# Pairing a Minibinder with a Strand of a HIT Domain Protein

The edge of a β-strand poses a double chemical problem. Its backbone needs hydrogen-bond partners in register, while the surrounding side chains need a surface that matches their shape and polarity. On this target, a HIT domain-containing protein from Chloroflexota, the strand lies beside helices that mix hydrophobic and charged residues.

Target sequence: MDHYDPFVAIIKGKEPGTIIHKDDTQHFALIENNHPEAAIHWLAITFEEGKTEELEHGNRERFLDLIDYALNTTKAKVEEYPILQQGFTIKFHCGAFETIYHPKLHILSAE

Starting minibinder, 78 residues: RGEIEFYAVPATDPRLAPPGTYEMEIHFSKDLTEASARVPVLTADGKLSERMRELAEQVLERAERFAERNARERRAAQ

Co-folded model of the target and the binder:
């Protein structure tokens, strides 16, 4: 085993982590960020490894599906997490701005 | 309708900021009825490529449809 991906480990239940939502058809998940920067800070991730740049560049359609997944699942959680109705931000990094490699979008509550 | 703000910043050293380095932020208003985007992009010459503009427009289109759908739902619930 040459490389350890903590996101894959959380999805597979091999590491502690909070899974907010999991889509076993599209192979996406919504998990809590271990280093939150807002009251709600989630990551919308793929099951596959790699860089966000590689996904966006090599499979634009799947990257846009991840955007839609992040939007729709976050909206579905507003009743459980009412602070999200005050607004939220989707954020992602590509190229030299990406420092932790896994295809992911950040979701941050406005408050 | 949200706005897209591009921040095309020339790289002073291309080895430190290769072409295609960017961040995108899509902000949703209270009640999730409006979207706006901010796209800081590092480029070799400070110019935004057609590819990056097209990507940002595609992402914002999805964000705007999401926000419009929420606005319709909110009006229907009132």
């Amino acid at each position: 085993m040459d490389h350890y991906d903590p996101f894959v480990a959380i999805i597979k239940g091999k590491e502690p982590g909070t899974i907010i939502h999991k889509d076993d058809t599209q192979h996406f998940a919504l998990i809590e960020n271990n280093h939150p920067e807002a009251a709600i800070h989630w990551l919308a991730i793929t099951f596959e490894e790699g860089k966000t740049e590689e996904l966006e560049h090599g499979n634009r359609e799947r990257f846009l599906d991840l955007i839609d997944y992040a939007l729709n699942t976050t909206k579905a959680k507003v009743e459980e997490y009412p602070i999200l109705q005050q607004g939220f931000t989707i954020k992602f990094h590509c190229g030299a701005f990406e420092t932790i490699y896994h295809p992911k979008l950040h979701i941050l509550s406005a408050e | 309708r949200g706005e897209i703000e591009f921040y095309a910043v020339p790289a002073t050293d291309p080895r430190l900021a290769p072409p295609g380095t960017y961040e995108m932020e899509i902000h949703f208003s209270k009640d999730l009825t409006e979207a706006s985007a901010r796209v800081p992009v590092l480029t070799a010459d400070g110019k935004l490529s057609e590819r990056m503009r097209e990507l940002a427009e595609q992402v914002l289109e999805r964000a705007e449809r999401f926000a419009e759908r929420n606005a319709r739902e909110r009006r229907a619930a009132q």

All structures and binding outcomes here are computed predictions, with no affinity measurements behind them.

In the starting model, the binder's second strand pairs with the target from Phe88 to Cys94, and the binder's helix lies against the target's helical surface. Each variant is made from the current lead, the best design so far, and compared with it.

## The paired strand and its surroundings

The first variant changes aspartate 31 to serine and leucine 55 to glutamate, and is predicted to be very harmful. No reliable bound arrangement emerges. In the lead, loop residue Asp31 hydrogen-bonds to the target's Gln85, while helix residue Leu55 rests against the target's Glu56 and Arg60. A new carboxylate near Glu56 could be repelled, but either mutation may be responsible.

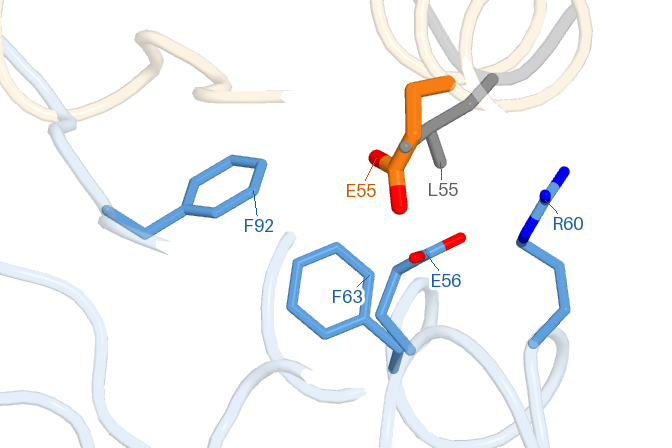
Leucine 55 to glutamate, overlaid on the earlier pose near target Glu56, Arg60, Phe63 and Phe92, with the old side chain gray, the new one orange and target residues blue. Only one of the repeated predictions is pictured each time, with dashes for its possible hydrogen bonds; the description keeps to bonds found in a majority of the models.

Changing phenylalanine 28 to glutamate together with leucine 42 to tyrosine is predicted to be severely harmful, and the binder's placement becomes uncertain. Phe28, on the paired strand, contacts the target's Leu71 and Phe88; Leu42, on the third strand, touches the target's Phe97. Burying a charge between leucine and phenylalanine is a plausible cost, though this variant cannot separate the mutations.

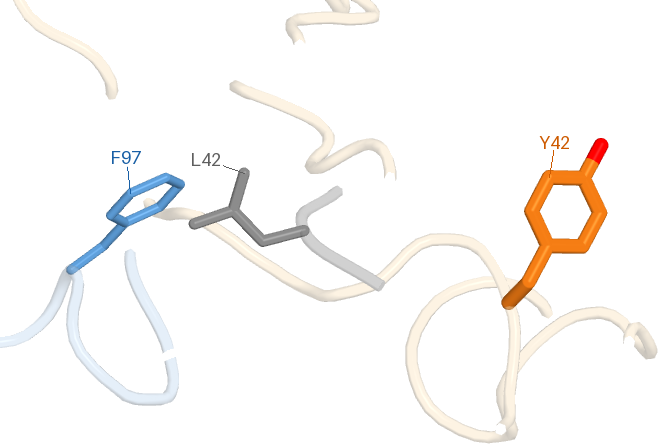
Leucine 42 to tyrosine, overlaid on the earlier pose beside target Phe97.

Isoleucine 26 to methionine with arginine 51 to isoleucine is predicted to be harmless, leaving the outlook about the same. On the paired strand, Met26 keeps its backbone bond and packing with the target's Ile90 and also reaches Ile67. On the helix, Ile51 gives up arginine's salt bridge to the target's Glu56 and hydrogen bond to His57. Those interactions may be dispensable, or the methionine may offset their loss. The lead stays.

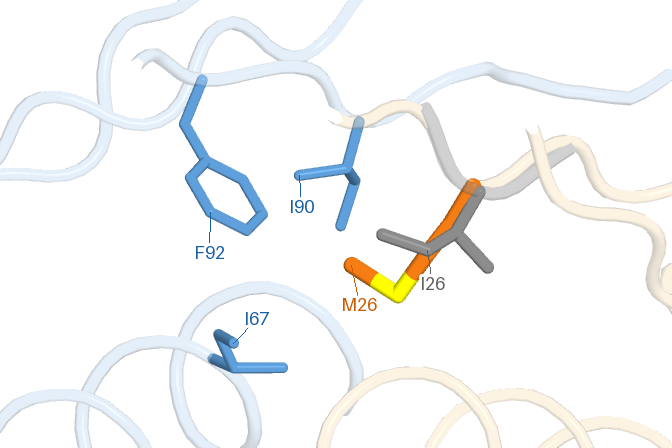
Isoleucine 26 to methionine, with target Ile67, Ile90 and Phe92.

Methionine 24 to isoleucine is predicted to be neutral and is not adopted. Both side chains lie against the target's Phe92, and the backbone pairing with it persists. This strand position seems to accept hydrophobic groups of different shapes.

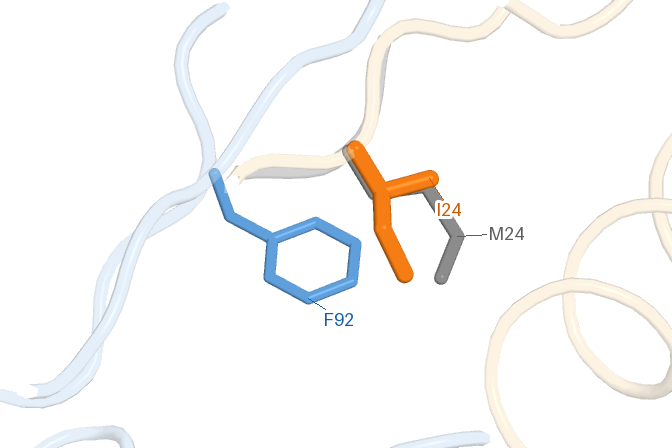
Methionine 24 to isoleucine, beside target Phe92.

The next variant combines phenylalanine 28 to leucine with leucine 42 to tyrosine and is predicted to be helpful. Leu28 preserves the contacts with the target's Leu71 and Phe88, while Tyr42 makes no consistent contact. Elsewhere, the binder's Ile26 gains the target's Phe92, Leu32 gains Lys75, and Ser49 bonds to Glu98. A smaller hydrophobic residue at 28 may let its neighbors settle, though neither mutation can claim the credit alone. Since tyrosine 42 is tolerated here, glutamate 28 probably caused the earlier loss. Both mutations enter the current lead.

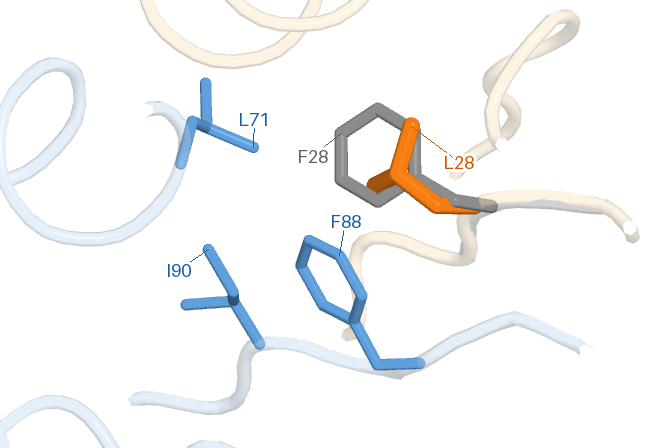
Phenylalanine 28 to leucine, with target Leu71, Phe88 and Ile90.

Replacing both isoleucine 26 and serine 29 with histidine is predicted to be strongly harmful, and yields no dependable model of the complex. Ile26 sits against the target's Ile90 and Phe92, whereas Ser29, in the following loop, only grazes Gln86 and Gly87. A polar ring may suit that hydrophobic surface less well than isoleucine or methionine, although crowding at 29 could also contribute.

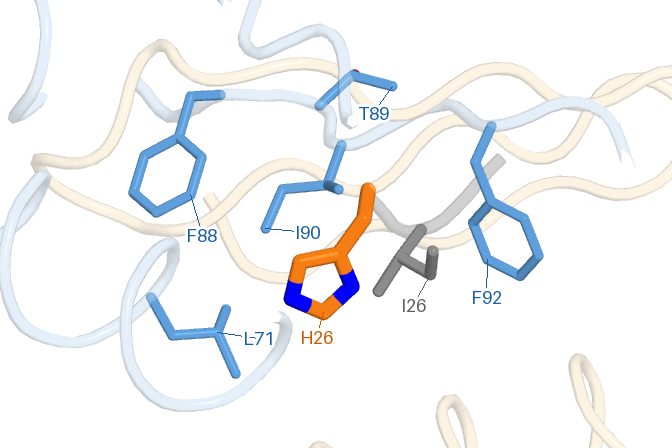
Isoleucine 26 to histidine, overlaid on the earlier pose near target Leu71, Phe88, Thr89, Ile90 and Phe92.

For aspartate 31 to tyrosine alone, the predicted effect is very harmful. The hydrogen bonds from this loop position to the target's Gln85 can no longer be assessed, because the binder finds no clear placement. Aspartate's short, charged side chain may help shape the loop in a way that tyrosine, and possibly serine, cannot.

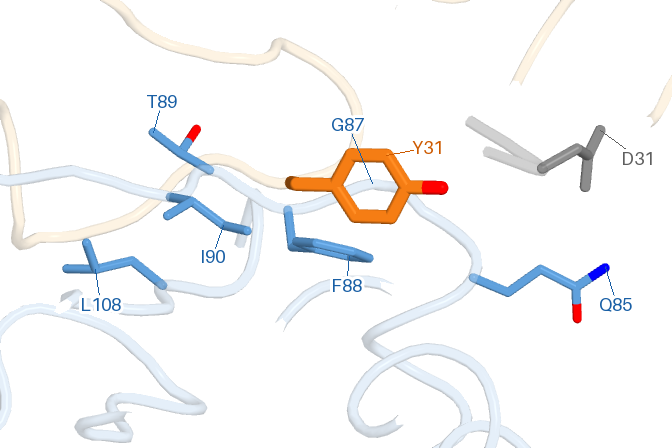
Aspartate 31 to tyrosine, overlaid on the earlier pose near target Gln85, Gly87, Phe88, Ile90 and Leu108.

Leucine 28 to serine is predicted to be severely harmful, with no trustworthy binding geometry. Serine could in principle keep the backbone bond to the target's Phe88, but it is too small and polar to cover Leu71 and Phe88. Strand pairing here appears to need the support of a hydrophobic side chain.

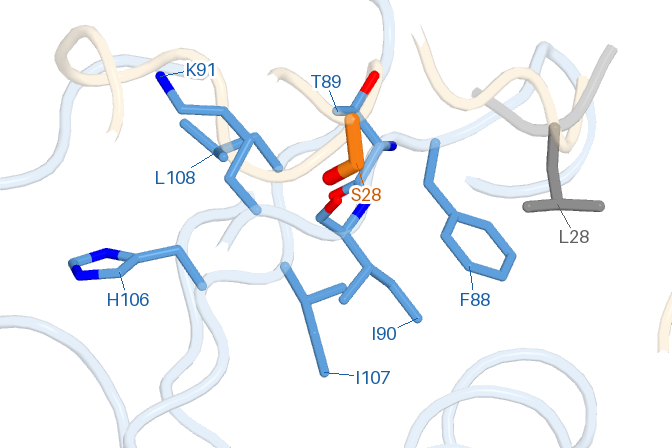
Leucine 28 to serine, overlaid on the earlier pose near target Phe88, Thr89, Ile90, Lys91 and Leu108.

## The helix and the ends of the strand

Two helix mutations, valine 59 to tyrosine and glutamate 73 to aspartate, are together predicted to be highly harmful. Val59 contacts the target's Ile67 and Phe92; tyrosine keeps Ile67 but trades Phe92 for Leu64. The shorter Asp73 loses the salt bridge to the target's Lys75. The binder's Ile26 also leaves Phe92, and Asp31 loses its backbone bond to Gln85. The large ring may be displacing the strand, but its effect is not isolated.

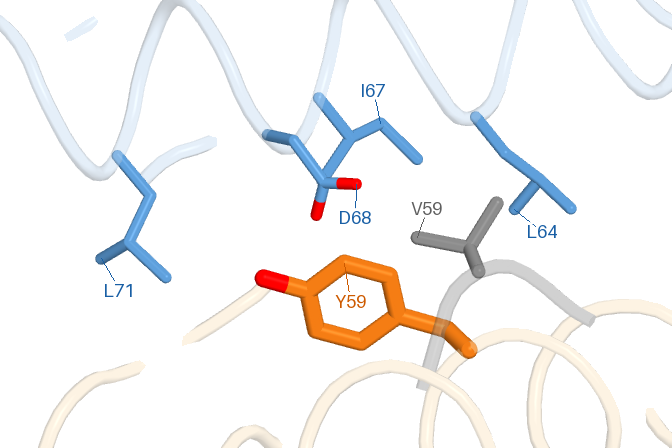
Valine 59 to tyrosine, with the old binder overlaid on the new pose near target Leu64, Ile67, Asp68 and Leu71.

Threonine 21 to serine with tyrosine 22 to phenylalanine is predicted to be very harmful. The binder adopts a different pose, in which neither residue holds a steady contact. In the lead, these residues begin the paired strand, with Thr21 against the target's Cys94 and Gly95 and Tyr22 backbone-bonded to Cys94. Removing just a methyl and a hydroxyl group may loosen this end, though the contacts do not show which matters.

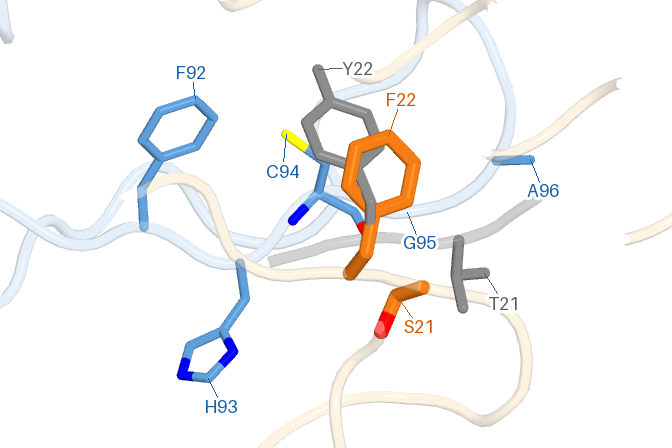
Threonine 21 to serine and tyrosine 22 to phenylalanine, with target Phe92, His93, Cys94, Gly95 and Ala96.

Shortening leucine 55 to alanine is predicted to be strongly harmful. In the current lead, this helix residue reaches the target's Arg60, Phe63 and Ile100. With alanine the binder shifts, position 55 meets the target's Phe97 instead, and the binder's Ile26 loses Phe92. Leucine's nonpolar bulk probably seats the helix, which would also fit the result with glutamate.

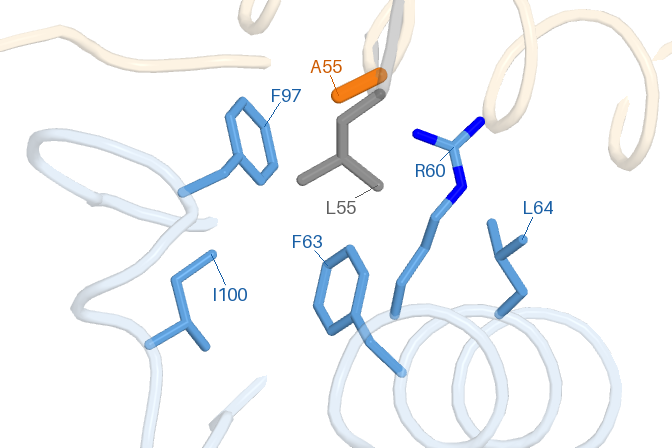
Leucine 55 to alanine, with target Arg60, Phe63, Leu64, Phe97 and Ile100.

Serine 49 to alanine is predicted to be harmless, with little net change. This loop residue loses its hydrogen bond to the target's Glu98, while the binder's Thr21 regains contacts with Ala96 and Phe97. The serine bond seems replaceable, and the lead is unchanged.

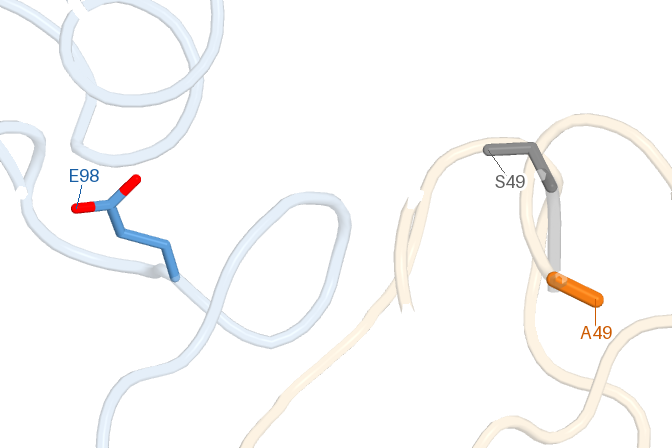
Serine 49 to alanine, beside target Glu98.

A variant carrying leucine 32 to methionine and phenylalanine 66 to tryptophan is predicted to be severely harmful; its docking is unresolved. In the lead, loop residue Leu32 and helix residue Phe66 both touch the target's Lys75 and Phe88. The replacements remain hydrophobic, so crowding in this shared space is a possible explanation, with the blame unassigned.

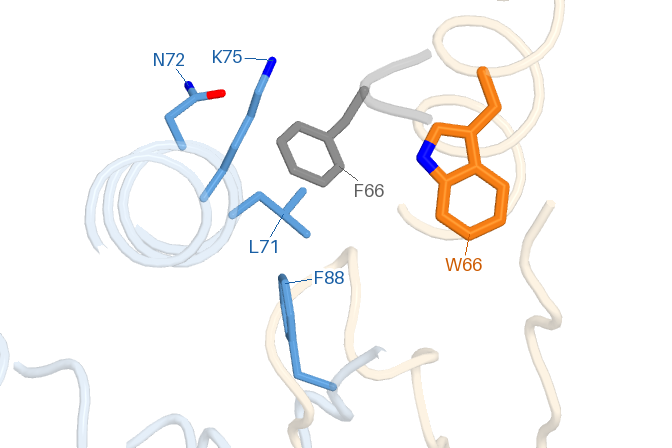
Phenylalanine 66 to tryptophan, overlaid on the earlier pose near target Leu71, Asn72, Lys75 and Phe88.

With leucine 28 to threonine and valine 59 to leucine, the predicted outcome is again very harmful, and no credible pose results. Threonine favors strands but, like serine, offers little nonpolar surface to the target's Leu71 and Phe88. Leucine at 59 may also overfill the space by the target's Ile67 and Phe92. Either could account for the loss.

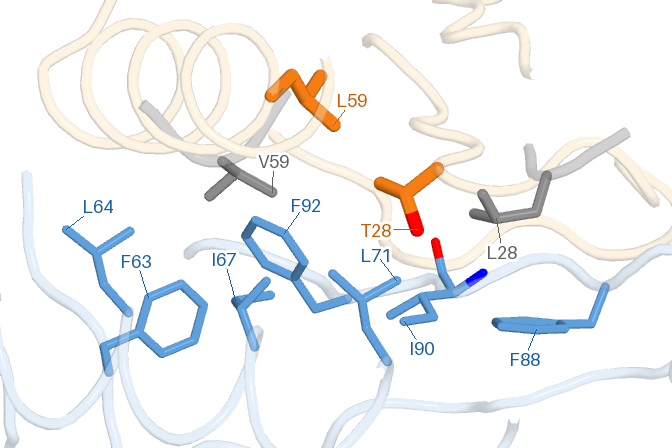
Leucine 28 to threonine and valine 59 to leucine, overlaid on the earlier pose near target Ile67, Leu71, Phe88, Ile90 and Phe92.

## The margins of the interface

Proline 40 to leucine is predicted to be helpful. Proline, on the binder's third strand, makes no lasting target contact, whereas leucine reaches the target's Phe97. The binder's Thr21 also regains Ala96 and Phe97, and Tyr22 bonds to Glu56, although Ser49 releases Glu98. The benefit may come from covering the aromatic ring, from restoring a backbone NH to the strand, or from both. This variant becomes the current lead.

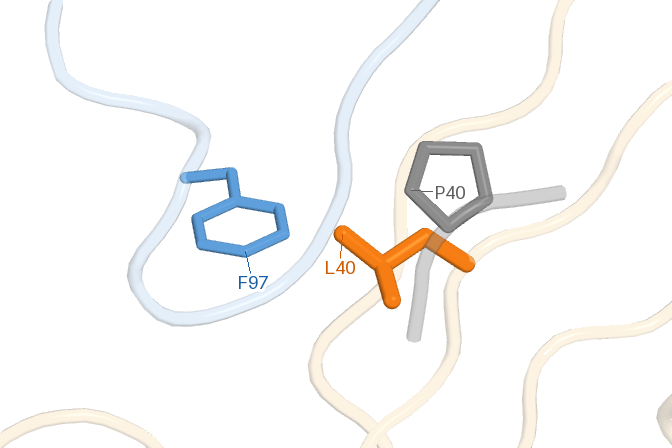
Proline 40 to leucine, beside target Phe97.

On the helix, arginine 62 to phenylalanine plus glutamate 73 to isoleucine is predicted to be harmless, though no improvement. Phe62 still lies against the target's Leu64 and Asp68, but arginine's salt bridges to Glu61, Asp65 and Asp68 vanish, as does the bridge from 73 to Lys75. Surface ion pairs compete with water and may add little here. This makes tyrosine 59 the likelier culprit in the variant with aspartate 73. Neither mutation is retained.

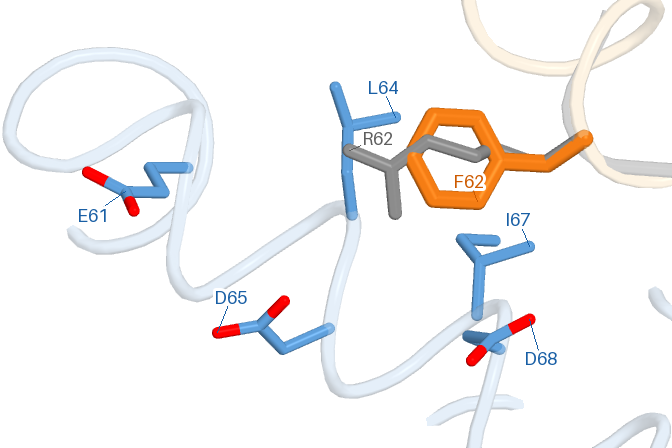
Arginine 62 to phenylalanine, with target Glu61, Leu64, Asp65, Ile67 and Asp68.

Alanine 8 to valine with histidine 27 to threonine is predicted to be essentially neutral, so the lead stands. Position 8, on the first strand, has no regular target contact in either form. On the paired strand, Thr27 loses histidine's packing against the target's Thr89 but keeps a hydrogen bond to it, suggesting that a small polar group suffices.

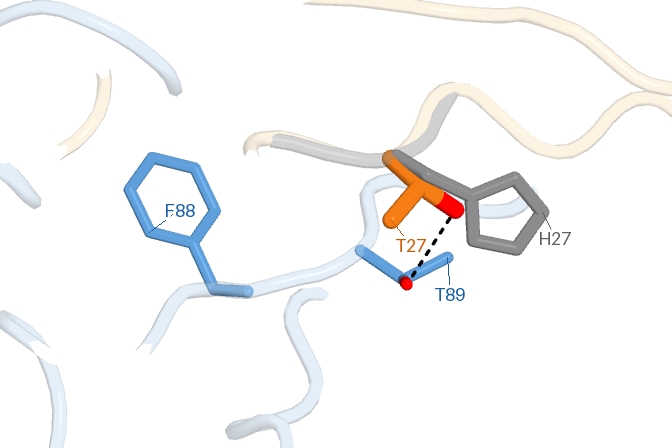
Histidine 27 to threonine, with target Phe88 and Thr89.

Changing alanine 17 to valine and phenylalanine 66 to valine is predicted to be harmless, and the lead again stays. Loop position 17 only brushes the target's Ala96 either way. Val66 keeps the target's Leu71 but loses Lys75 and Phe88, while the binder's Ala63 gains Leu71. Several strand and loop contacts lapse too, so the contacts do not fully explain this tolerance, but an aromatic ring at 66 appears optional.

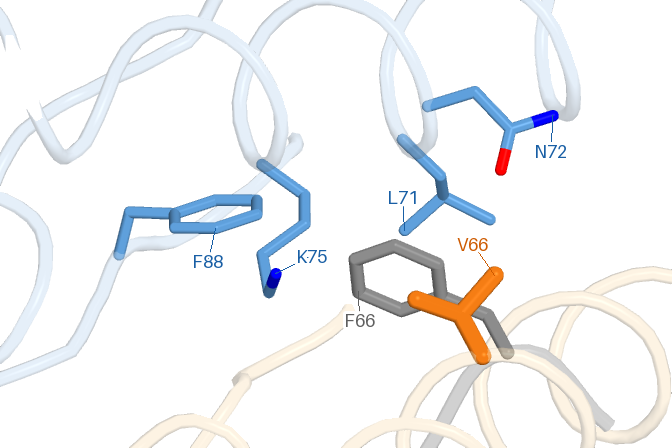
Phenylalanine 66 to valine, with target Leu71, Asn72, Lys75 and Phe88.

Lysine 30 to threonine is predicted to be highly harmful. Lysine lies along the target's Gln86, whereas threonine only skims Gln85 to Gly87. Farther away, the binder's Tyr22, Glu23 and Glu25 lose contacts with the target's Glu56, Lys91 and Thr89, respectively. A β-branched residue may distort this loop and disturb the strand, although the local contacts hardly explain so large an effect.

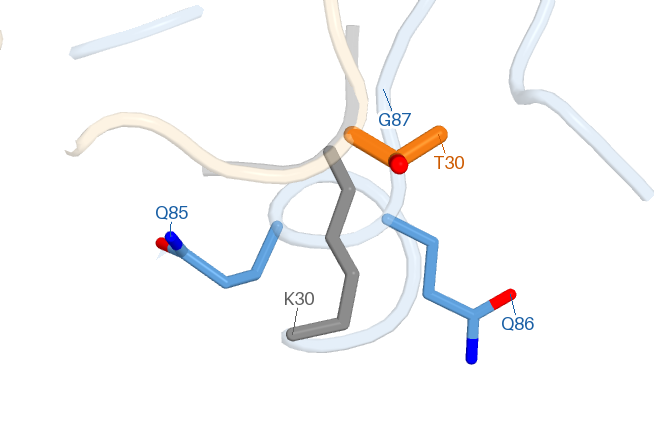
Lysine 30 to threonine, with target Gln85, Gln86 and Gly87.

## What the site asks of a binder

The best design carries phenylalanine 28 to leucine, proline 40 to leucine and leucine 42 to tyrosine. It is predicted to be far better than the start, with a confidently modelled interface in which both Leu40 and Tyr42 touch the target's Phe97.

Final sequence: RGEIEFYAVPATDPRLAPPGTYEMEIHLSKDLTEASARVLVYTADGKLSERMRELAEQVLERAERFAERNARERRAAQ

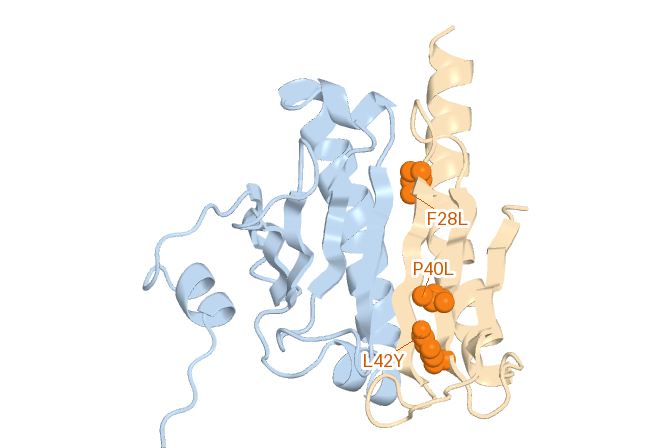
The final complex, with the target pale blue, the binder pale orange and the side chains that differ from the start as orange spheres.

The predictions favor a binder strand paired with the target from Phe88 to Cys94, with hydrophobic side chains at binder positions 24, 26 and 28 covering the target's Phe92, Ile90, Phe88 and Leu71. Methionine or isoleucine serves at 24 and 26, and leucine at 28. They also favor keeping the binder's Thr21 and Tyr22 at one end of the strand, and Lys30 and Asp31 in the loop at the other. On the binder's helix, they prefer leucine at 55 and probably a compact valine at 59, while leucine at 40 extends coverage to the target's Phe97.

The salt bridges from binder positions 51, 62 and 73 appear negotiable. The changes to avoid are polar or charged residues at 28, loss of nonpolar bulk at 55, and threonine at 30 or tyrosine at 31. Less certainly, since these were tried only in pairs, the predictions also disfavor histidine at 26 and larger side chains at 59 and 66.